The target is an EVE domain-containing protein, possibly just one domain of it, with this sequence: MAKQYWLMKSEPDVYSIDDLKKDGSTCWEGVRNYKARNNMQAMKKGDEVLYYHSNQSPPGVVGIARVCKEAYPDHFAFDKKHKYFDEKSDPDDPRWYMVDIEFVKKLPDMVSLHDVKDDKKLEDMELVRYMRLSVQSVKKEEFERVKKMGGL

The binder is a 124-residue nanobody, numbered sequentially rather than by an antibody scheme, which starts as: EVQVVESGGGLVQPGGSLRLSCAASGFTYSFRRVSIAWYRQAPGNQHERVAIITLSGSTEYRDSVKGRFTISRDNAKNTGYLQMNSLKSEDTAVYYCATELYSIATSRVIADYWGQGTQVTVSS

Computed backbone of the complex, before any changes:
Amino acid sequence: MAKQYWLMKSEPDVYSIDDLKKDGSTCWEGVRNYKARNNMQAMKKGDEVLYYHSNQSPPGVVGIARVCKEAYPDHFAFDKKHKYFDEKSDPDDPRWYMVDIEFVKKLPDMVSLHDVKDDKKLEDMELVRYMRLSVQSVKKEEFERVKKMGGL
Amino acid sequence: EVQVVESGGGLVQPGGSLRLSCAASGFTYSFRRVSIAWYRQAPGNQHERVAIITLSGSTEYRDSVKGRFTISRDNAKNTGYLQMNSLKSEDTAVYYCATELYSIATSRVIADYWGQGTQVTVSS
Repeated sequence: MAKQYWLMKSEPDVYSIDDLKKDGSTCWEGVRNYKARNNMQAMKKGDEVLYYHSNQSPPGVVGIARVCKEAYPDHFAFDKKHKYFDEKSDPDDPRWYMVDIEFVKKLPDMVSLHDVKDDKKLEDMELVRYMRLSVQSVKKEEFERVKKMGGL
Repeated sequence: EVQVVESGGGLVQPGGSLRLSCAASGFTYSFRRVSIAWYRQAPGNQHERVAIITLSGSTEYRDSVKGRFTISRDNAKNTGYLQMNSLKSEDTAVYYCATELYSIATSRVIADYWGQGTQVTVSS
């Protein structure tokens, strides 16, 4: 029964932590990277998520979310009308998945990518080592440290 | 199922005004994740974009409508608007609302939804 911890990236102009707070929850669709998809398939309800704002200056962790619906087929892959249609994805054997996350808390202080890179205890964090991966695993000690750095 | 429905079209005299509405329903996602654009098509012509309002609220207009048309949005009501003032006979067309949904995960358009159009006729 070990709780898992994740980091998920979104651009604030598309969907910010404040947007998530207003909505309460959201699905996380459109992922077409196998590593990110595999990470989402491993998520369990109740797992905690560092919400990361990319494509801003500076980029960083801005909040905490929680997995509220475990992986289910990404329906955009099956609809020929949509740009994310994947002819090879079959409803009986889906290639692409999505999860739902819910808002937990906005960090009092953003933890910038620079702050993470300067921290020796976070030097092996996937945010540092795999900067292009949009859905990442996070170790418990890393999660708790980032949370504390953000004022919680 | 996502639906987009235009309303507010009609017959109006030159110099008149109309306000088009673009009501979206069936979204399981935040409406803030869509851009809203108005297109028009007169008989024998290709579709042309008239106005767009982005996720951040930035607007762009076709030169021929600048100063006369105003696009806006009400995200709480899942609705976009096109206020059309000082209408000219050249504005006669079927007007379509198009919404483009952006993926949170990739920041790219993942789906677009179009209404069936509303007729605007400017005639004396």

The target's site includes strand and loop residues K9 to Y15 and T26 to V31, a charged helical patch (D19, K22, D23), and an aromatic-rich region around F76, H82 and Y84. All structures, and whether each edit helps or hurts binding, are computed predictions unconfirmed by experiment. Each round edits the best design so far, called the incumbent, and only improvements carry forward.

## Round 1: Y113H

Y113H, in CDR3, ranks level with the incumbent. The tyrosine lies against target H82, whereas histidine finds no lasting partner. Binder I110 gains a backbone hydrogen bond to H82, which may offset the loss.

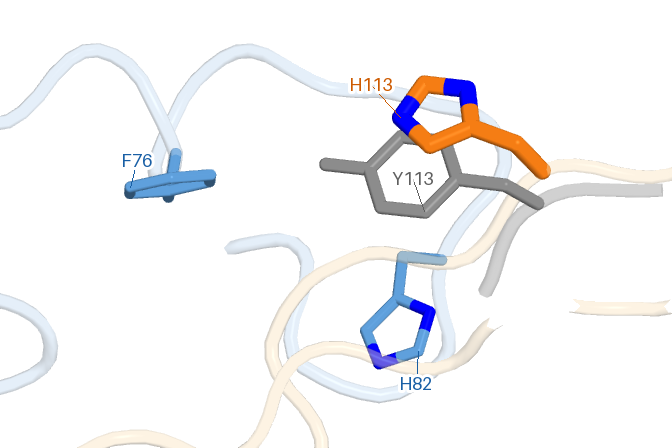
Y113H near target F76 and H82, with the old side chain gray, the new one orange and target residues blue. Dashes in these pictures mark polar contacts in a single prediction; some don't hold up in repeat predictions, and the text doesn't count them.

## Round 2: S103R

S103R, in CDR3, scores far below the incumbent. Serine hydrogen-bonds to the backbone of target E29, while the arginine variant cannot be placed reliably. A long, charged side chain probably does not fit here.

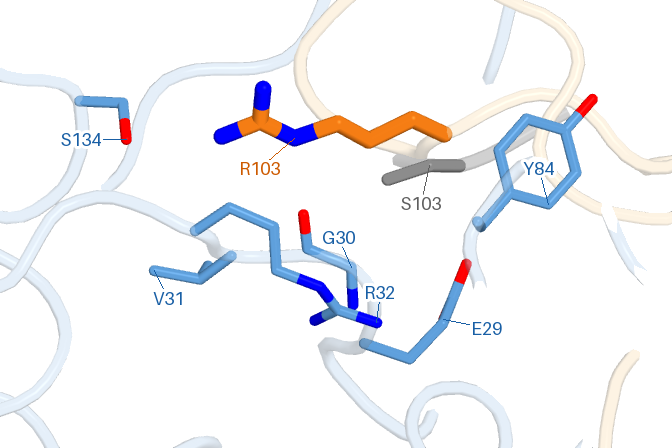
S103R beside target E29, G30 and Y84.

## Round 3: S107N

The CDR3 edit S107N is a predicted loss. Serine rests against target E11 and hydrogen-bonds to it. With asparagine the binding geometry is uncertain, so perhaps the larger amide cannot stand in for the hydroxyl.

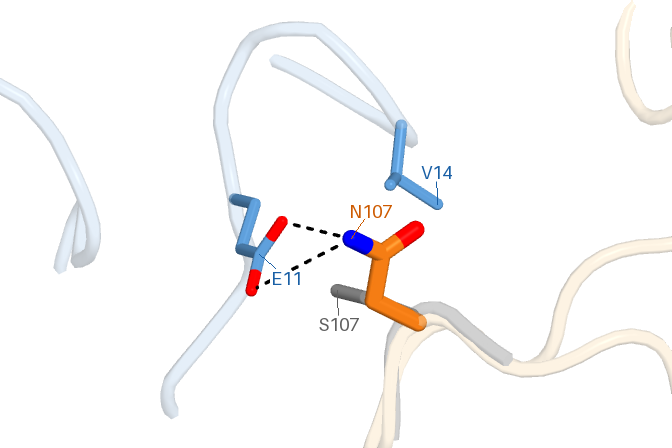
S107N with target E11 and V14.

## Round 4: S103V/V109M

Together, S103V/V109M in CDR3 leave the ranking essentially unchanged. V103 trades serine's hydrogen bond for packing against target G30 and Y84, while M109 only grazes target K83, the old valine's partner, and Y84. Binder R33 gains hydrogen bonds to target T26 and C27, but binder S107 loses its packing. These changes may cancel.

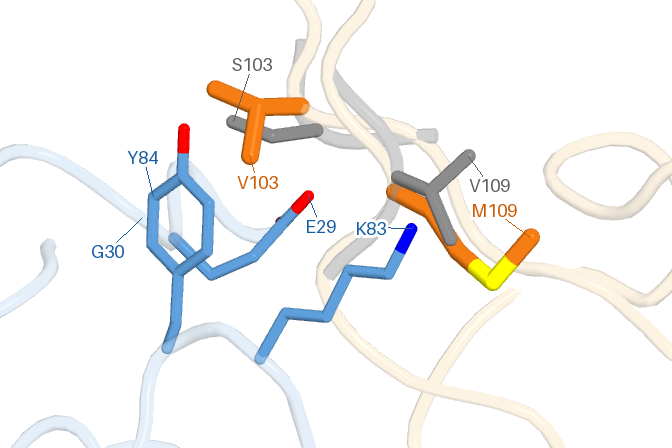
S103V/V109M among target E29, G30, K83 and Y84.

## Round 5: L55F

L55F, in CDR2, ranks lower. Leucine touches target V14, and phenylalanine extends that contact to D13, Y15 and D19. Broader contact need not help: a nonpolar ring may shield those aspartates from water without offering them a polar partner.

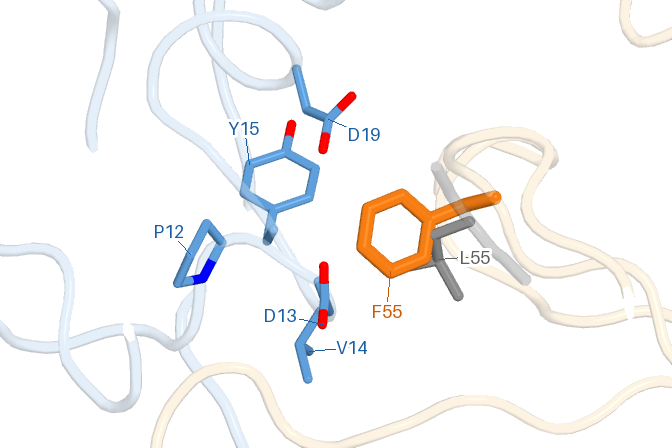
L55F near target D13, V14, Y15 and D19, with the old binder overlaid on the new pose.

## Round 6: Y29F

Y29F, in CDR1, scores about the same as the incumbent. Without its hydroxyl, the ring no longer stays against target F76. Binder R108 now meets target Y84, possibly compensating.

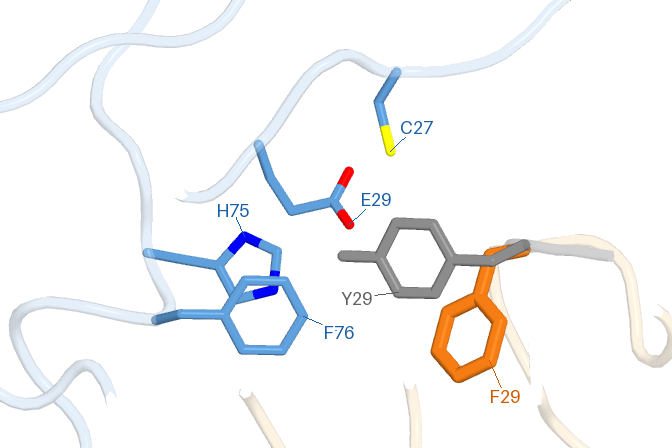
Y29F alongside target C27, H75 and F76.

## Round 7: I110W

I110W, in CDR3, brings a large predicted loss. Isoleucine nestles against target E29, F76 and Y84, and its backbone hydrogen-bonds to that of K83. The tryptophan variant has no dependable placement, suggesting that the bulky ring suits this spot poorly.

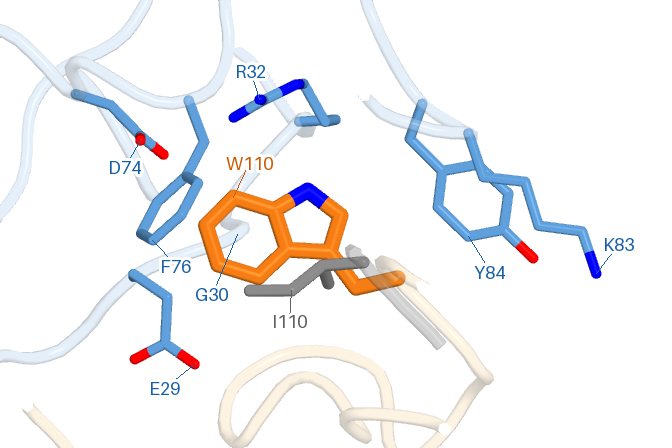
I110W amid target E29, F76, K83 and Y84.

## Round 8: I110W/D112H

The CDR3 pair I110W/D112H ranks worse than the incumbent. Beforehand, I110 is well packed and D112 merely brushes target K81 and H82; afterwards the arrangement is unclear. The loss is smaller than with I110W alone, for reasons the contacts do not reveal.

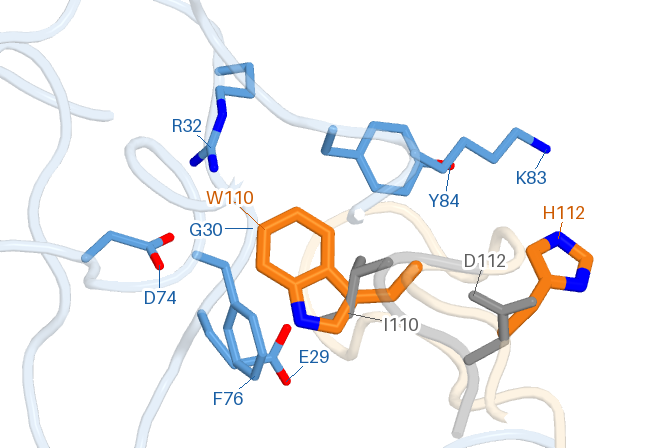
I110W/D112H with target F76, K83 and Y84.

## Round 9: R33Y

With R33Y in CDR1, the design ranks far lower. Arginine lies against target Y15 and forms a salt bridge with E29. The tyrosine variant yields no trustworthy structure, but a neutral ring cannot keep that charge pairing, a likely cause of the drop.

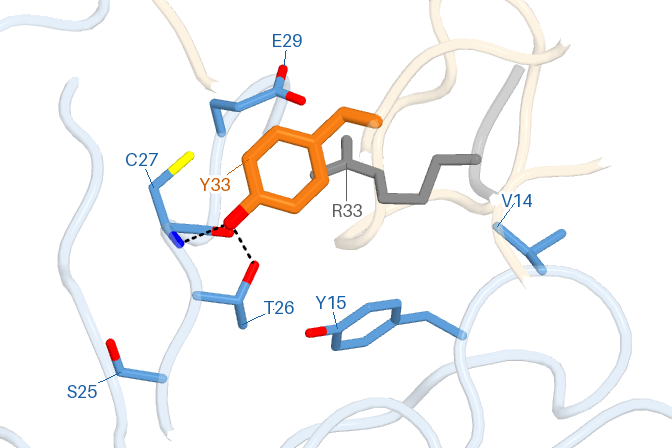
R33Y near target Y15, T26 and E29.

## Round 10: S30Q/I110L

S30Q/I110L, spanning CDR1 and CDR3, scores below the incumbent. Either residue at binder position 30 only skims target D23, and leucine keeps all of isoleucine's partners. The contacts do not explain the loss, and neither edit can be singled out.

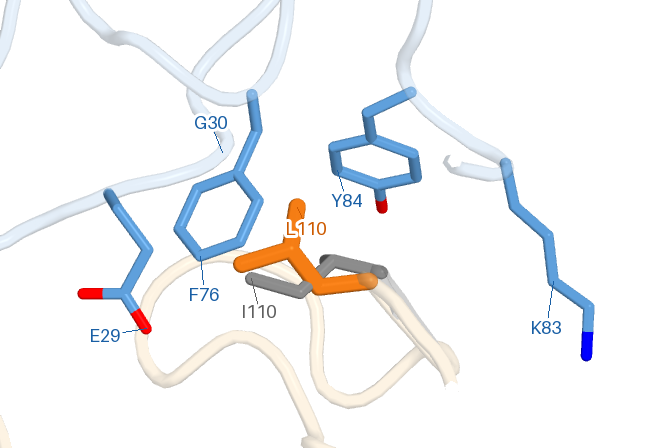
I110L against target E29, F76 and Y84.

## Round 11: V109P

V109P, in CDR3, ranks higher and becomes the incumbent. Proline leans on target K83 just as valine does. Binder T106 gains packing with target Y84, although binder S107 loses its hydrogen bond to target E11, and binder I110 its contact with target E29. Proline restricts backbone rotation, so it may hold the loop in a shape suited to the site.

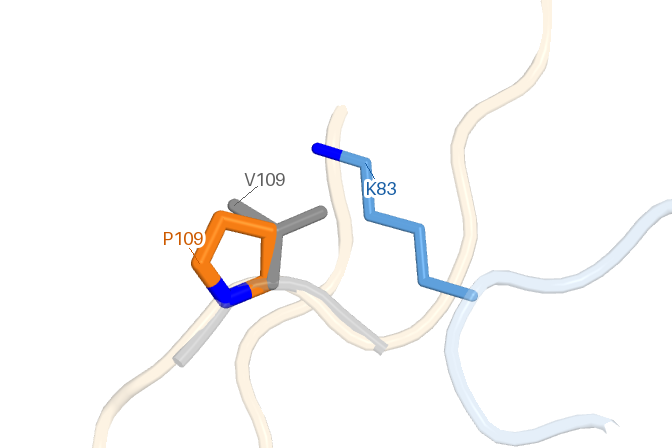
V109P next to target K83.

## Round 12: A105G

A105G, in CDR3, ranks worse than the V109P incumbent. Alanine's methyl group sits against target W28, while glycine makes only glancing contact with K9, W28, E29 and S134 of the target. Lost packing and a looser backbone could both contribute.

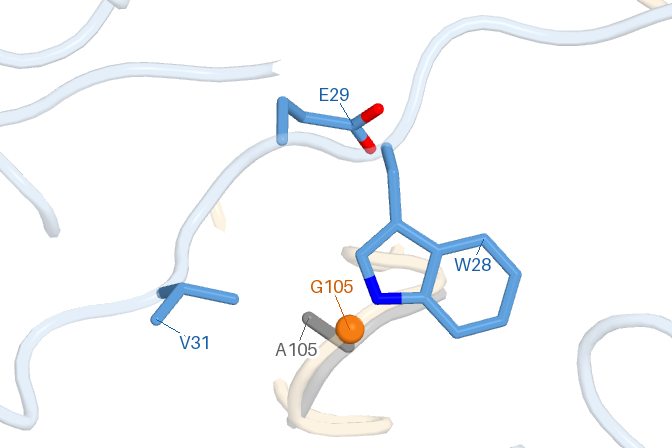
A105G beside target W28, E29 and V31.

## Round 13: L55F/I110L

Combining CDR2 and CDR3 edits, L55F/I110L gives a predicted loss. F55 reaches target D13 as well as V14. L110 keeps isoleucine's contacts and adds target E29, and binder S107 regains its hydrogen bond to target E11. These additions do not explain the decline, though it agrees with the earlier result for L55F alone.

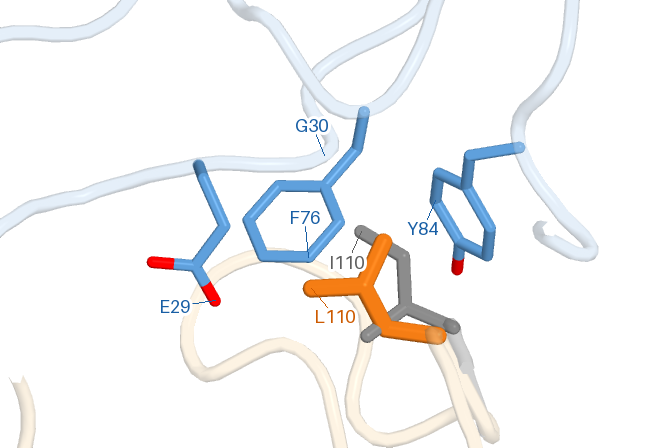
I110L with target E29, G30, F76 and Y84.

## Round 14: I104P/D112E

I104P/D112E, in CDR3, scores above the incumbent, and both edits join V109P. P104 preserves isoleucine's backbone hydrogen bond to target S10 and its packing with Y15, T26 and W28. Binder position 112 has no persistent partner before or after. Binder T106 and I110 pick up target G30 and E29 respectively, while binder R32 loses its salt bridge to target D19, and P109 its packing with target K83. Loop stiffening is again plausible, but neither edit is tested alone.

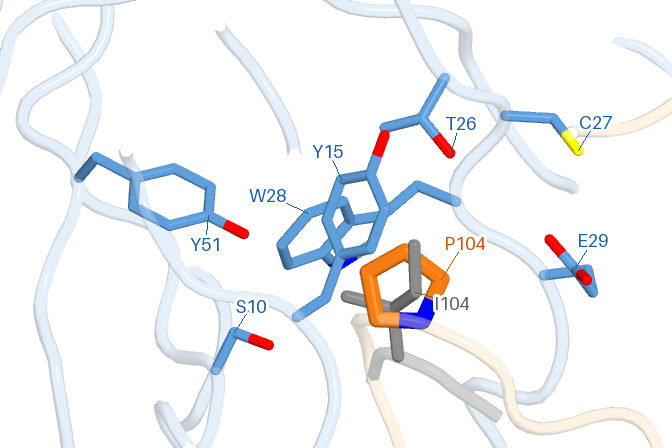
I104P among target S10, Y15, T26 and W28.

## Round 15: Y29W/I110W

Y29W/I110W, in CDR1 and CDR3, ranks far worse. W29 gives up tyrosine's contact with target F76, and binder T106 loses target G30. W110 retains isoleucine's partners, so tryptophan can be accommodated, though perhaps with strain. The result echoes I110W alone, but Y29W may contribute too.

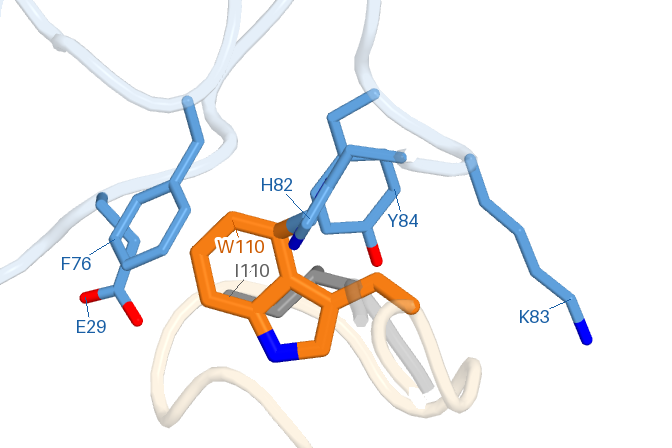
I110W near target F76, H82, K83 and Y84.

## Round 16: L55P

L55P, in CDR2, is a predicted gain and is kept. Where leucine presses against target V14, proline only brushes D13 and V14. Its binder neighbor S56, however, now packs against target D13, and their backbones form a hydrogen bond. The benefit may come from repositioning the loop.

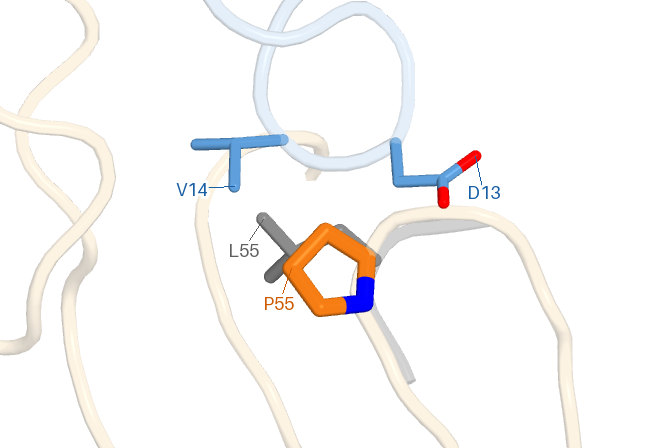
L55P beside target D13 and V14.

## The final design

The overall best carries L55P/I104P/V109P/D112E and ranks far above the start, with moderate confidence in its predicted interface. Its sequence is: EVQVVESGGGLVQPGGSLRLSCAASGFTYSFRRVSIAWYRQAPGNQHERVAIITPSGSTEYRDSVKGRFTISRDNAKNTGYLQMNSLKSEDTAVYYCATELYSPATSRPIAEYWGQGTQVTVSS

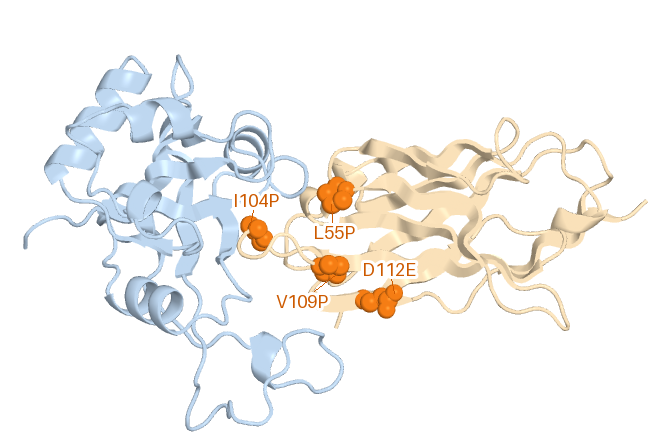
The final complex, with the target pale blue, the binder pale orange and side chains that differ from the start as orange spheres.

## What this target wants

The predictions favor an interface carried mainly by CDR3, with compact side chains fitted against the target's aromatics. Isoleucine suits binder position 110, against target F76 and Y84, and alanine suits 105, against target W28. Small hydroxyl-bearing residues at 103, 106 and 107 supply hydrogen bonds, although valine at 103 appears tolerated alongside V109M. In CDR1, arginine at 33 pairs with target E29, supported by binder R32 pairing with target D23.

They also favor proline at binder positions 55 and 109, and at 104 when accompanied by D112E, which suggests that loop shape matters more here than added bulk. They argue against tryptophan at 110, arginine at 103 and tyrosine at 33 most strongly, and also against phenylalanine at 55, glycine at 105 and asparagine at 107.